# Editing a nanobody against a reductase C-terminal domain-containing protein

The target is a reductase C-terminal domain-containing protein from Actinomycetes.

Target sequence: MPNPVPGSPAAERIRLESVNNAIEHAKVAAYSLMGRSEEYAGIPWFWSNQGDIKLQIAGLSTGYDQTVVRHDTERGKFSVLYYRDGQIIAADCANSPLDFMAVKQALSKGKNIDADAAADVSTMLKTLIA

Starting nanobody, numbered sequentially: QVQLQESGGGLVQAGGSLRLSCAASGYISSFDVMGWYRQAPGKEREFVAAIDYDGDTDYADSVKGRFTISRDNAKNTVYLQMNSLKPEDTAVYYCAAYEWPRPDYPYWGQGTQVTVSS

Folding the sequences together gives this model.
Amino acid sequence: MPNPVPGSPAAERIRLESVNNAIEHAKVAAYSLMGRSEEYAGIPWFWSNQGDIKLQIAGLSTGYDQTVVRHDTERGKFSVLYYRDGQIIAADCANSPLDFMAVKQALSKGKNIDADAAADVSTMLKTLIA
Amino acid sequence: QVQLQESGGGLVQAGGSLRLSCAASGYISSFDVMGWYRQAPGKEREFVAAIDYDGDTDYADSVKGRFTISRDNAKNTVYLQMNSLKPEDTAVYYCAAYEWPRPDYPYWGQGTQVTVSS
């Protein structure tokens, strides 16, 4: 498989997919370590340090049909929002504690964060909770 | 033990300004997020503004454009500049500080009263 040109859209997608894979492995490890039924009594959340990344995960992404990526390359912040049938169900937030807190709040209140609006990185997710 | 102390509250006329400060003291680790909440009599405590360690901010819609949150990481201090104050801004303002990784378990200050007269 030919290597994509550095800095191209294909190279950027491969880098993002590598981060997502690391996040998925961290999720599996976190679930294995919890070992309690309590994690399903409310909105589950997890945390880990993955090298230079402070990872916070809200909800469970199982069954998603859409994602929204929020990538702030200038500040090294990265969030993936997971949706099912237009409803937010989870988020993976790297160095993005405000995104994490907004999604966790929306999930806890049974509310949503509009996917199209959330794609604008400059928009604060907390303002979109409805 | 961590303690948060708010200051800068008081009585001000509508259209006026106040600047709140909240200094953290005691044994503390890094605060990932600091913020302000407020509670008017007979109402639930509501979110006002938050700022993370890197300076990213969130605001409630009711204060956006009028209030500005900032922080001094070296002093473990958060500020709230409140301009164009309205009577509906009257409340006790509480500082909150969130220690990573526990964003749902903030330390709270004791609160400072802000009263905006018409």

Every structure here is a model, and every binding outcome is predicted from it rather than measured.

## Step 1: W100L

Binder Trp100, in CDR3, rests against the target's Trp47, Ser48, Asn49 and Lys54. Following W100L, the nanobody is predicted to bind far more weakly. It cannot be placed reliably, perhaps because leucine covers too little of this strand surface. The starting design remains the running best.

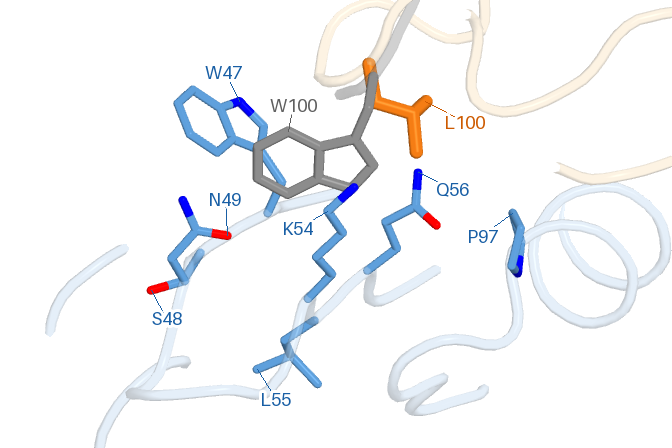
W100L laid onto the earlier pose, with the old side chain gray, the new one orange, and target residues including Trp47, Asn49 and Lys54 blue. Throughout, dashed lines are the polar contacts of just the one model drawn; only those that persist from model to model count as bonds in the text.

## Step 2: D56Q

Binder Asp56, in CDR2, forms salt bridges with target Arg75 and Lys77. Grafting D56Q onto the running best improves its predicted grip, and the replacement is kept. Glutamine gives up both bridges and lies against target Lys77, Leu98 and Met124. Reaching those hydrophobic residues seems worth more than the charge.

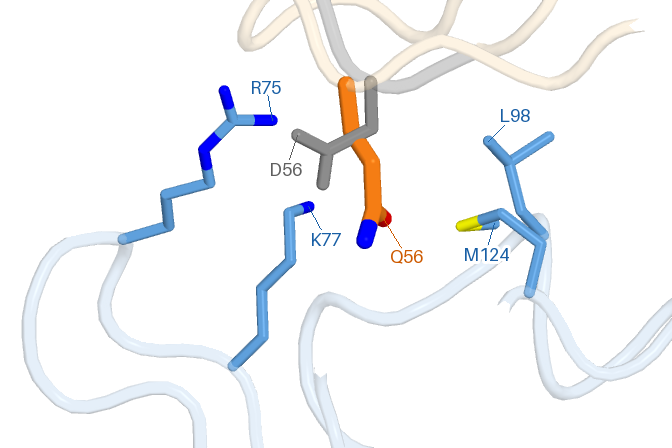
D56Q beside target Arg75, Lys77, Leu98 and Met124.

## Step 3: Q56W and Y98R

Binder Gln56 touches target Lys77, Leu98 and Met124, while CDR3's Tyr98 meets target Met101. Combining Q56W and Y98R yields a binder expected to grip less firmly than the running best. Trp56 retains only Lys77, while Arg98 keeps Met101 and hydrogen-bonds to target Gln56. Binder Asp32 also loses its salt bridge to target Lys54. Either replacement could be responsible.

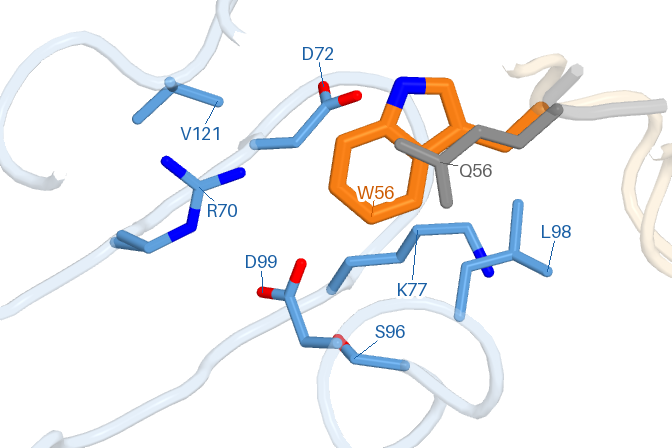
Q56W near target Asp72, Lys77 and Leu98.

## Step 4: W100Y

Binder Trp100 now spans target Trp47, Asn49, Lys54, Leu55 and Gln56. W100Y makes predicted binding weaker. Tyrosine keeps most of those neighbors and adds hydrogen bonds to target Asn49 and the backbone of Ser48 and Leu55. These apparently cannot make up for tryptophan's broader ring.

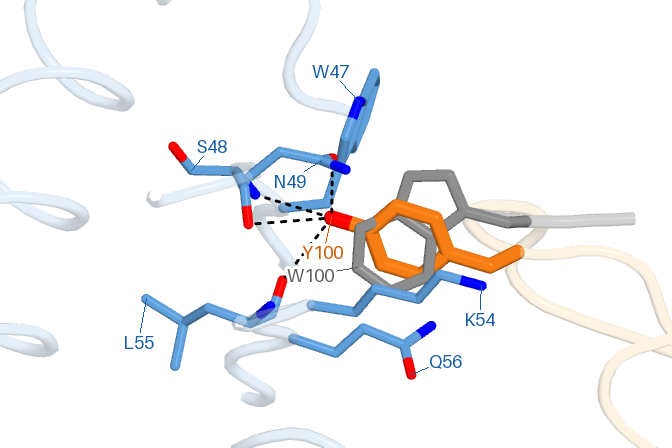
W100Y against target Trp47, Ser48, Asn49 and Leu55.

## Step 5: Q56Y

Binder Gln56 lies across target Lys77, Leu98 and Met124. With Q56Y, the modeled complex seems far more loosely bound. Tyrosine contacts target Arg75 and Lys77 and hydrogen-bonds to Asp72. Like tryptophan, it leaves Leu98 and Met124, which may be the costly part.

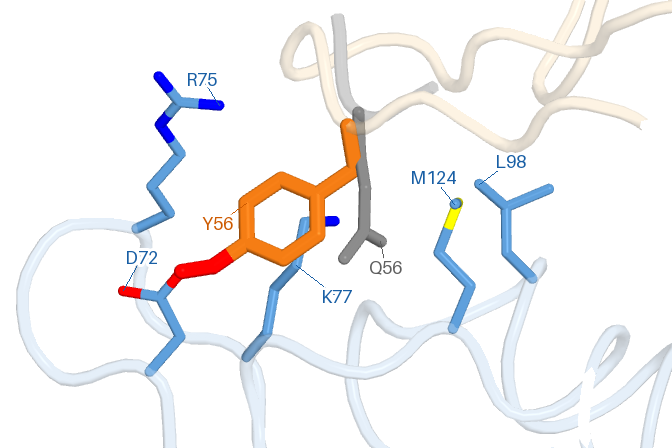
Q56Y among target Asp72, Arg75, Lys77, Leu98 and Met124.

## Step 6: D104N

Binder Asp104, in CDR3, leans on target Tyr40 in the current model. Following D104N, the nanobody is expected to bind more weakly. Asparagine keeps Tyr40 and hydrogen-bonds to target Lys104, and binder Arg102 gains contacts. The missing charge may matter, since aspartate pairs with that lysine in the starting model.

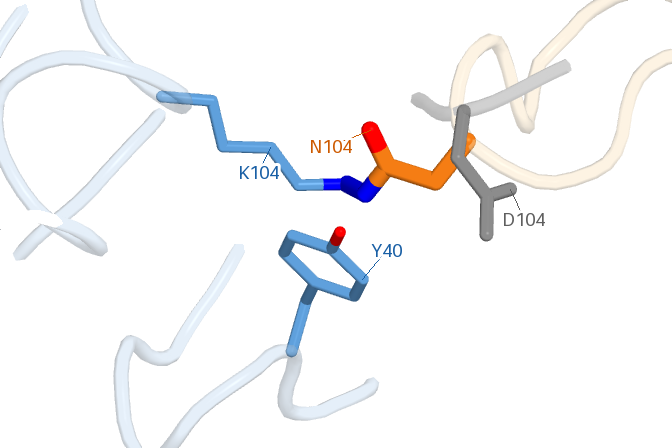
D104N with target Tyr40 and Lys104.

## Step 7: Y98H and P101R

Binder Tyr98 touches target Met101, while CDR3's Pro101 sits on target Trp45 and Trp47, its backbone hydrogen-bonded to target Gln56. Grafting Y98H and P101R onto the running best leaves its predicted grip about the same, so neither is kept. His98 still meets Met101, and Arg101 retains only Trp47. The backbone bond passes to binder Trp100, and binder Asp32 loses its salt bridge. The replacements could be neutral or could cancel out.

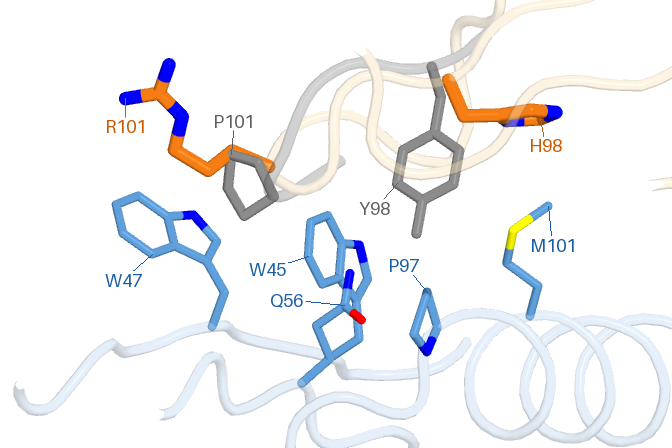
Y98H and P101R near target Trp45, Trp47, Gln56 and Met101.

## Step 8: D52N

Binder Asp52, in CDR2, forms a salt bridge with target Lys77 and touches target Pro97. D52N yields a binder predicted to grip far less firmly. No trustworthy bound arrangement emerges. Because asparagine is nearly the same shape, the lost negative charge is the likely cause.

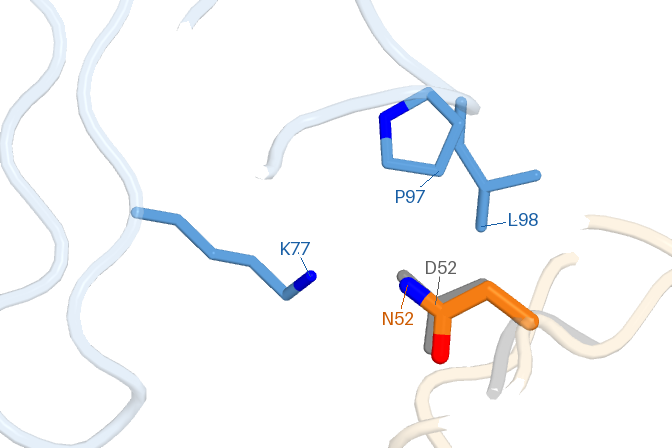
D52N laid onto the earlier pose, beside target Lys77, Pro97 and Leu98.

## Step 9: W100T and P101F

Binder Trp100 and Pro101 together cover the target's strands around Trp45, Trp47, Asn49 and Lys54. Pairing W100T with P101F makes computed binding much weaker. The model is too uncertain to assign contacts. Losing tryptophan is a plausible cause, given steps 1 and 4, but phenylalanine may contribute.

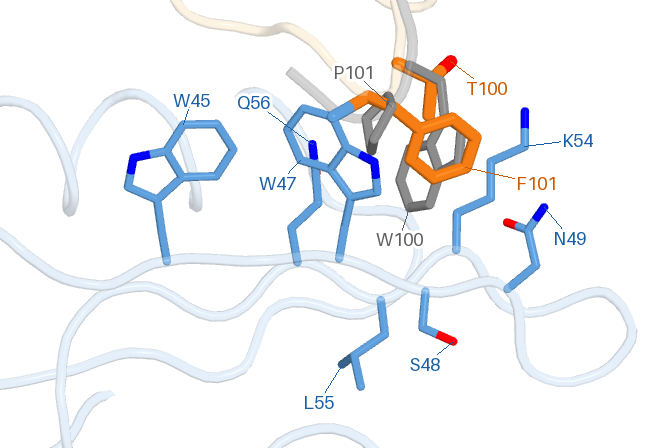
W100T and P101F with target Trp45, Trp47, Asn49 and Lys54.

## Step 10: Y98F and P101R

Binder Tyr98 contacts target Met101, and binder Pro101 contacts target Trp45, Trp47 and Gln56. With Y98F and P101R, the modeled complex seems more tightly bound, and both carry forward. Phe98 meets Met101, Arg101 meets Trp47, and binder Trp100 again takes over the backbone bond.

Only position 98 differs from step 7, so phenylalanine outperforms histidine here, probably because a nonpolar ring suits methionine. Binder Asp32 also keeps its salt bridge this time. Arginine's own contribution is unresolved.

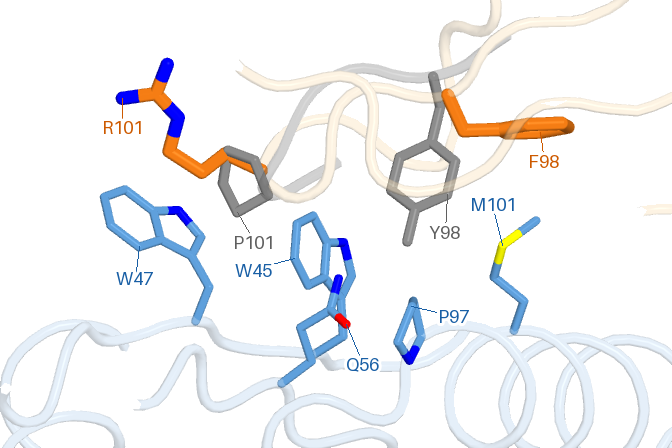
Y98F and P101R near target Trp45, Trp47, Gln56 and Met101.

## Step 11: D58V

Binder Asp58, in CDR2, lies against target Met124 and Lys126. Following D58V, the nanobody is predicted to bind more strongly, becoming the running best. Valine keeps both neighbors and adds target Leu98. A small hydrophobic group likely suits this leucine and methionine patch better than a carboxylate, which is costly to strip of water.

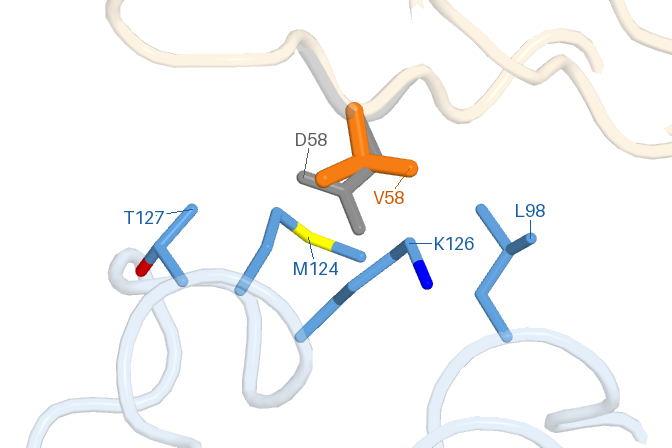
D58V beside target Leu98, Met124 and Lys126.

## Step 12: V58I and Y59L

Binder Val58 touches target Leu98, Met124 and Lys126, while its neighbor Tyr59 only grazes target Thr127. Grafting V58I and Y59L onto the running best loosens its predicted grip. Ile58 keeps the same partners, Leu59 makes no consistent contact, and binder Asp52 slips off target Pro97. These small shifts do not reveal which replacement hurts.

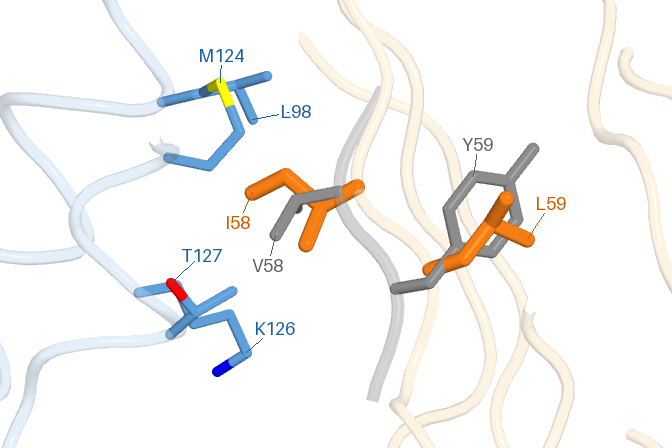
V58I and Y59L near target Leu98, Met124, Lys126 and Thr127.

## Step 13: F98L

Binder Phe98 rests on Met101 in a target helix. F98L yields a binder expected to grip far less firmly. Leucine still touches Met101, though binder Asp32 loses its bridge to target Lys54. The contacts hardly explain so large a drop; a flat ring may fit methionine better or support CDR3.

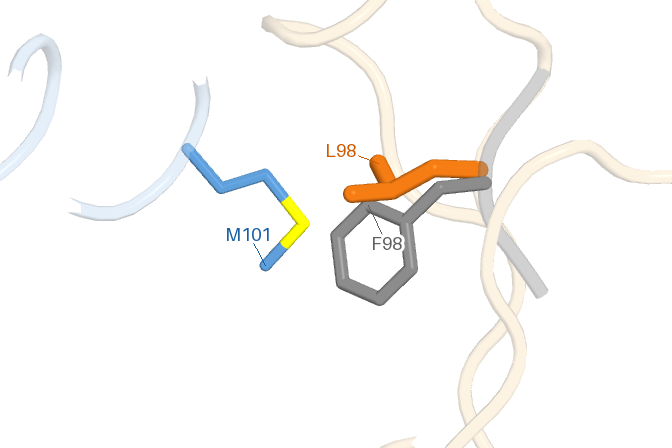
F98L against target Met101.

## Step 14: Q56Y and V58Y

Binder Gln56 and Val58 share target Leu98 and Met124, with target Arg75, Lys77 and Lys126 alongside. Together, Q56Y and V58Y make predicted binding much weaker. The nanobody finds no convincing placement. Two large rings may crowd the patch, although Q56Y alone is already very damaging in step 5.

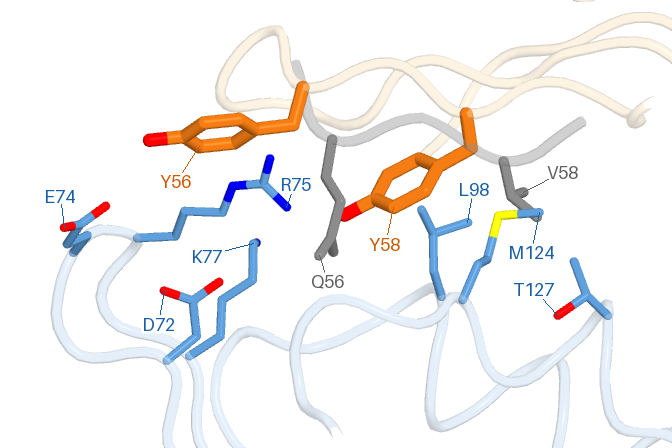
Q56Y and V58Y with target Arg75, Lys77, Leu98 and Met124.

## Step 15: V33Y

Binder Val33, in CDR1, nestles against the target's helical Pro97, Leu98 and Met101. With V33Y, the modeled complex seems more loosely bound. Tyrosine keeps Leu98 and Met101 but loses Pro97, while binder Pro103 gains Met101. The ring is probably too bulky to sit as snugly as valine.

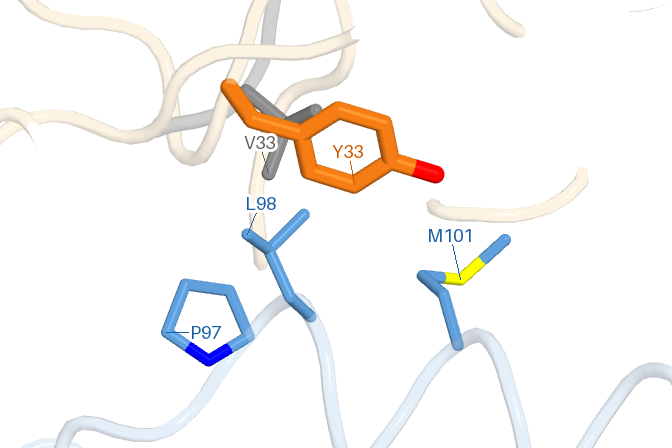
V33Y against target Pro97, Leu98 and Met101.

## Step 16: D32N and Y59R

Binder Asp32, in CDR1, bridges to target Lys54, and binder Tyr59 brushes target Thr127. Following D32N and Y59R, the nanobody is predicted to bind about as strongly as before, and neither is kept. Asn32 has no lasting contact, and Arg59 scarcely reaches Thr127. The salt bridge appears dispensable, unless arginine offsets its loss.

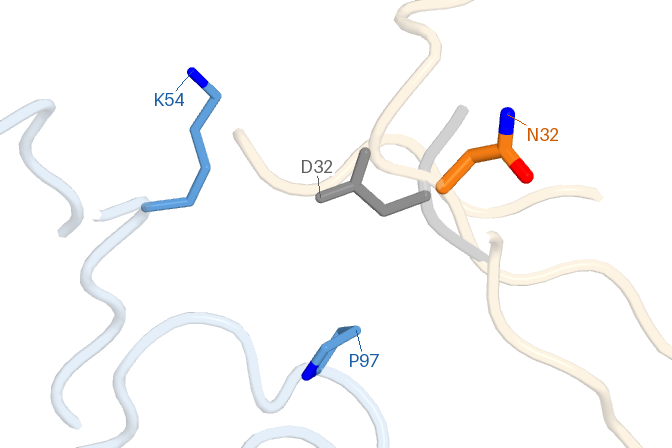
D32N near target Lys54 and Pro97.

## Step 17: W100E

Binder Trp100 covers target Trp47, Ser48, Asn49, Lys54 and Gln56. Grafting W100E onto the running best loosens its computed grip. Glutamate hydrogen-bonds to Asn49 and forms a salt bridge with Lys54, but abandons the rest. Again, polar bonds seem a poor exchange for broad packing.

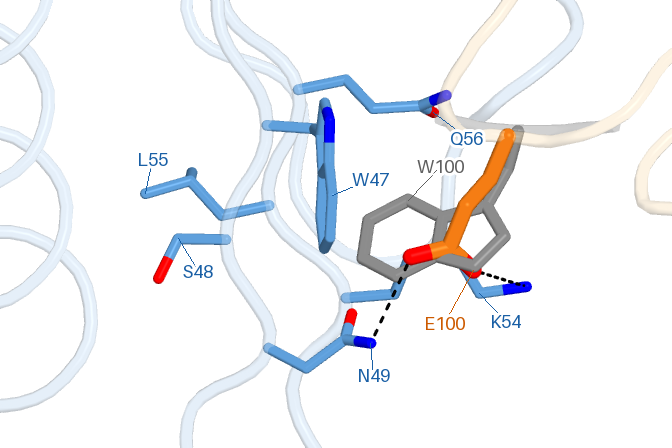
W100E beside target Trp47, Asn49, Lys54 and Gln56.

## The design with D56Q, D58V, Y98F and P101R

The best design overall comes from step 11 and is predicted to bind far more strongly than the start, with a confidently modeled interface.

Final sequence: QVQLQESGGGLVQAGGSLRLSCAASGYISSFDVMGWYRQAPGKEREFVAAIDYDGQTVYADSVKGRFTISRDNAKNTVYLQMNSLKPEDTAVYYCAAFEWRRPDYPYWGQGTQVTVSS

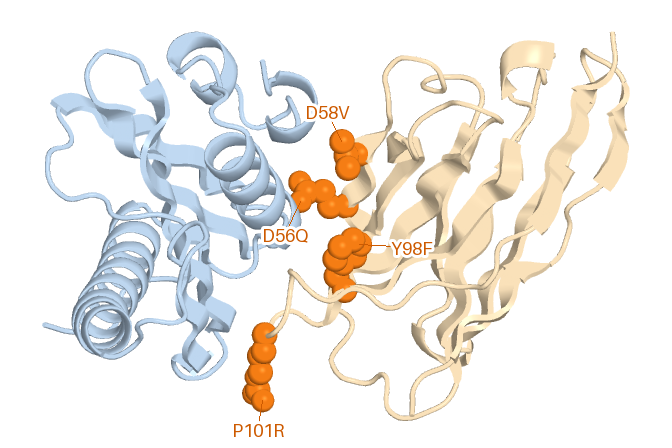
The final complex, with the target pale blue, the binder pale orange, and D56Q, D58V, Y98F and P101R as orange spheres.

## What this target wants

The predictions favor two aromatic anchors in the binder's CDR3: tryptophan at 100, spread over the target's strands, and phenylalanine at 98, against target Met101. Binder Arg101 accompanies them, though it is never tested alone.

Around target Leu98, they favor compact valines at binder positions 33 and 58, plus a flexible, neutral glutamine at 56. Negative charge is preferred at binder 52, facing target Lys77, and less sharply at binder 104, facing target Lys104, but seems optional at binder 32.

On the binder, the models argue against shrinking Trp100, putting leucine at 98, neutralizing Asp52 or Asp104, and placing large rings at 33 or 56. Extra hydrogen bonds do not appear to repay lost hydrophobic packing on this surface.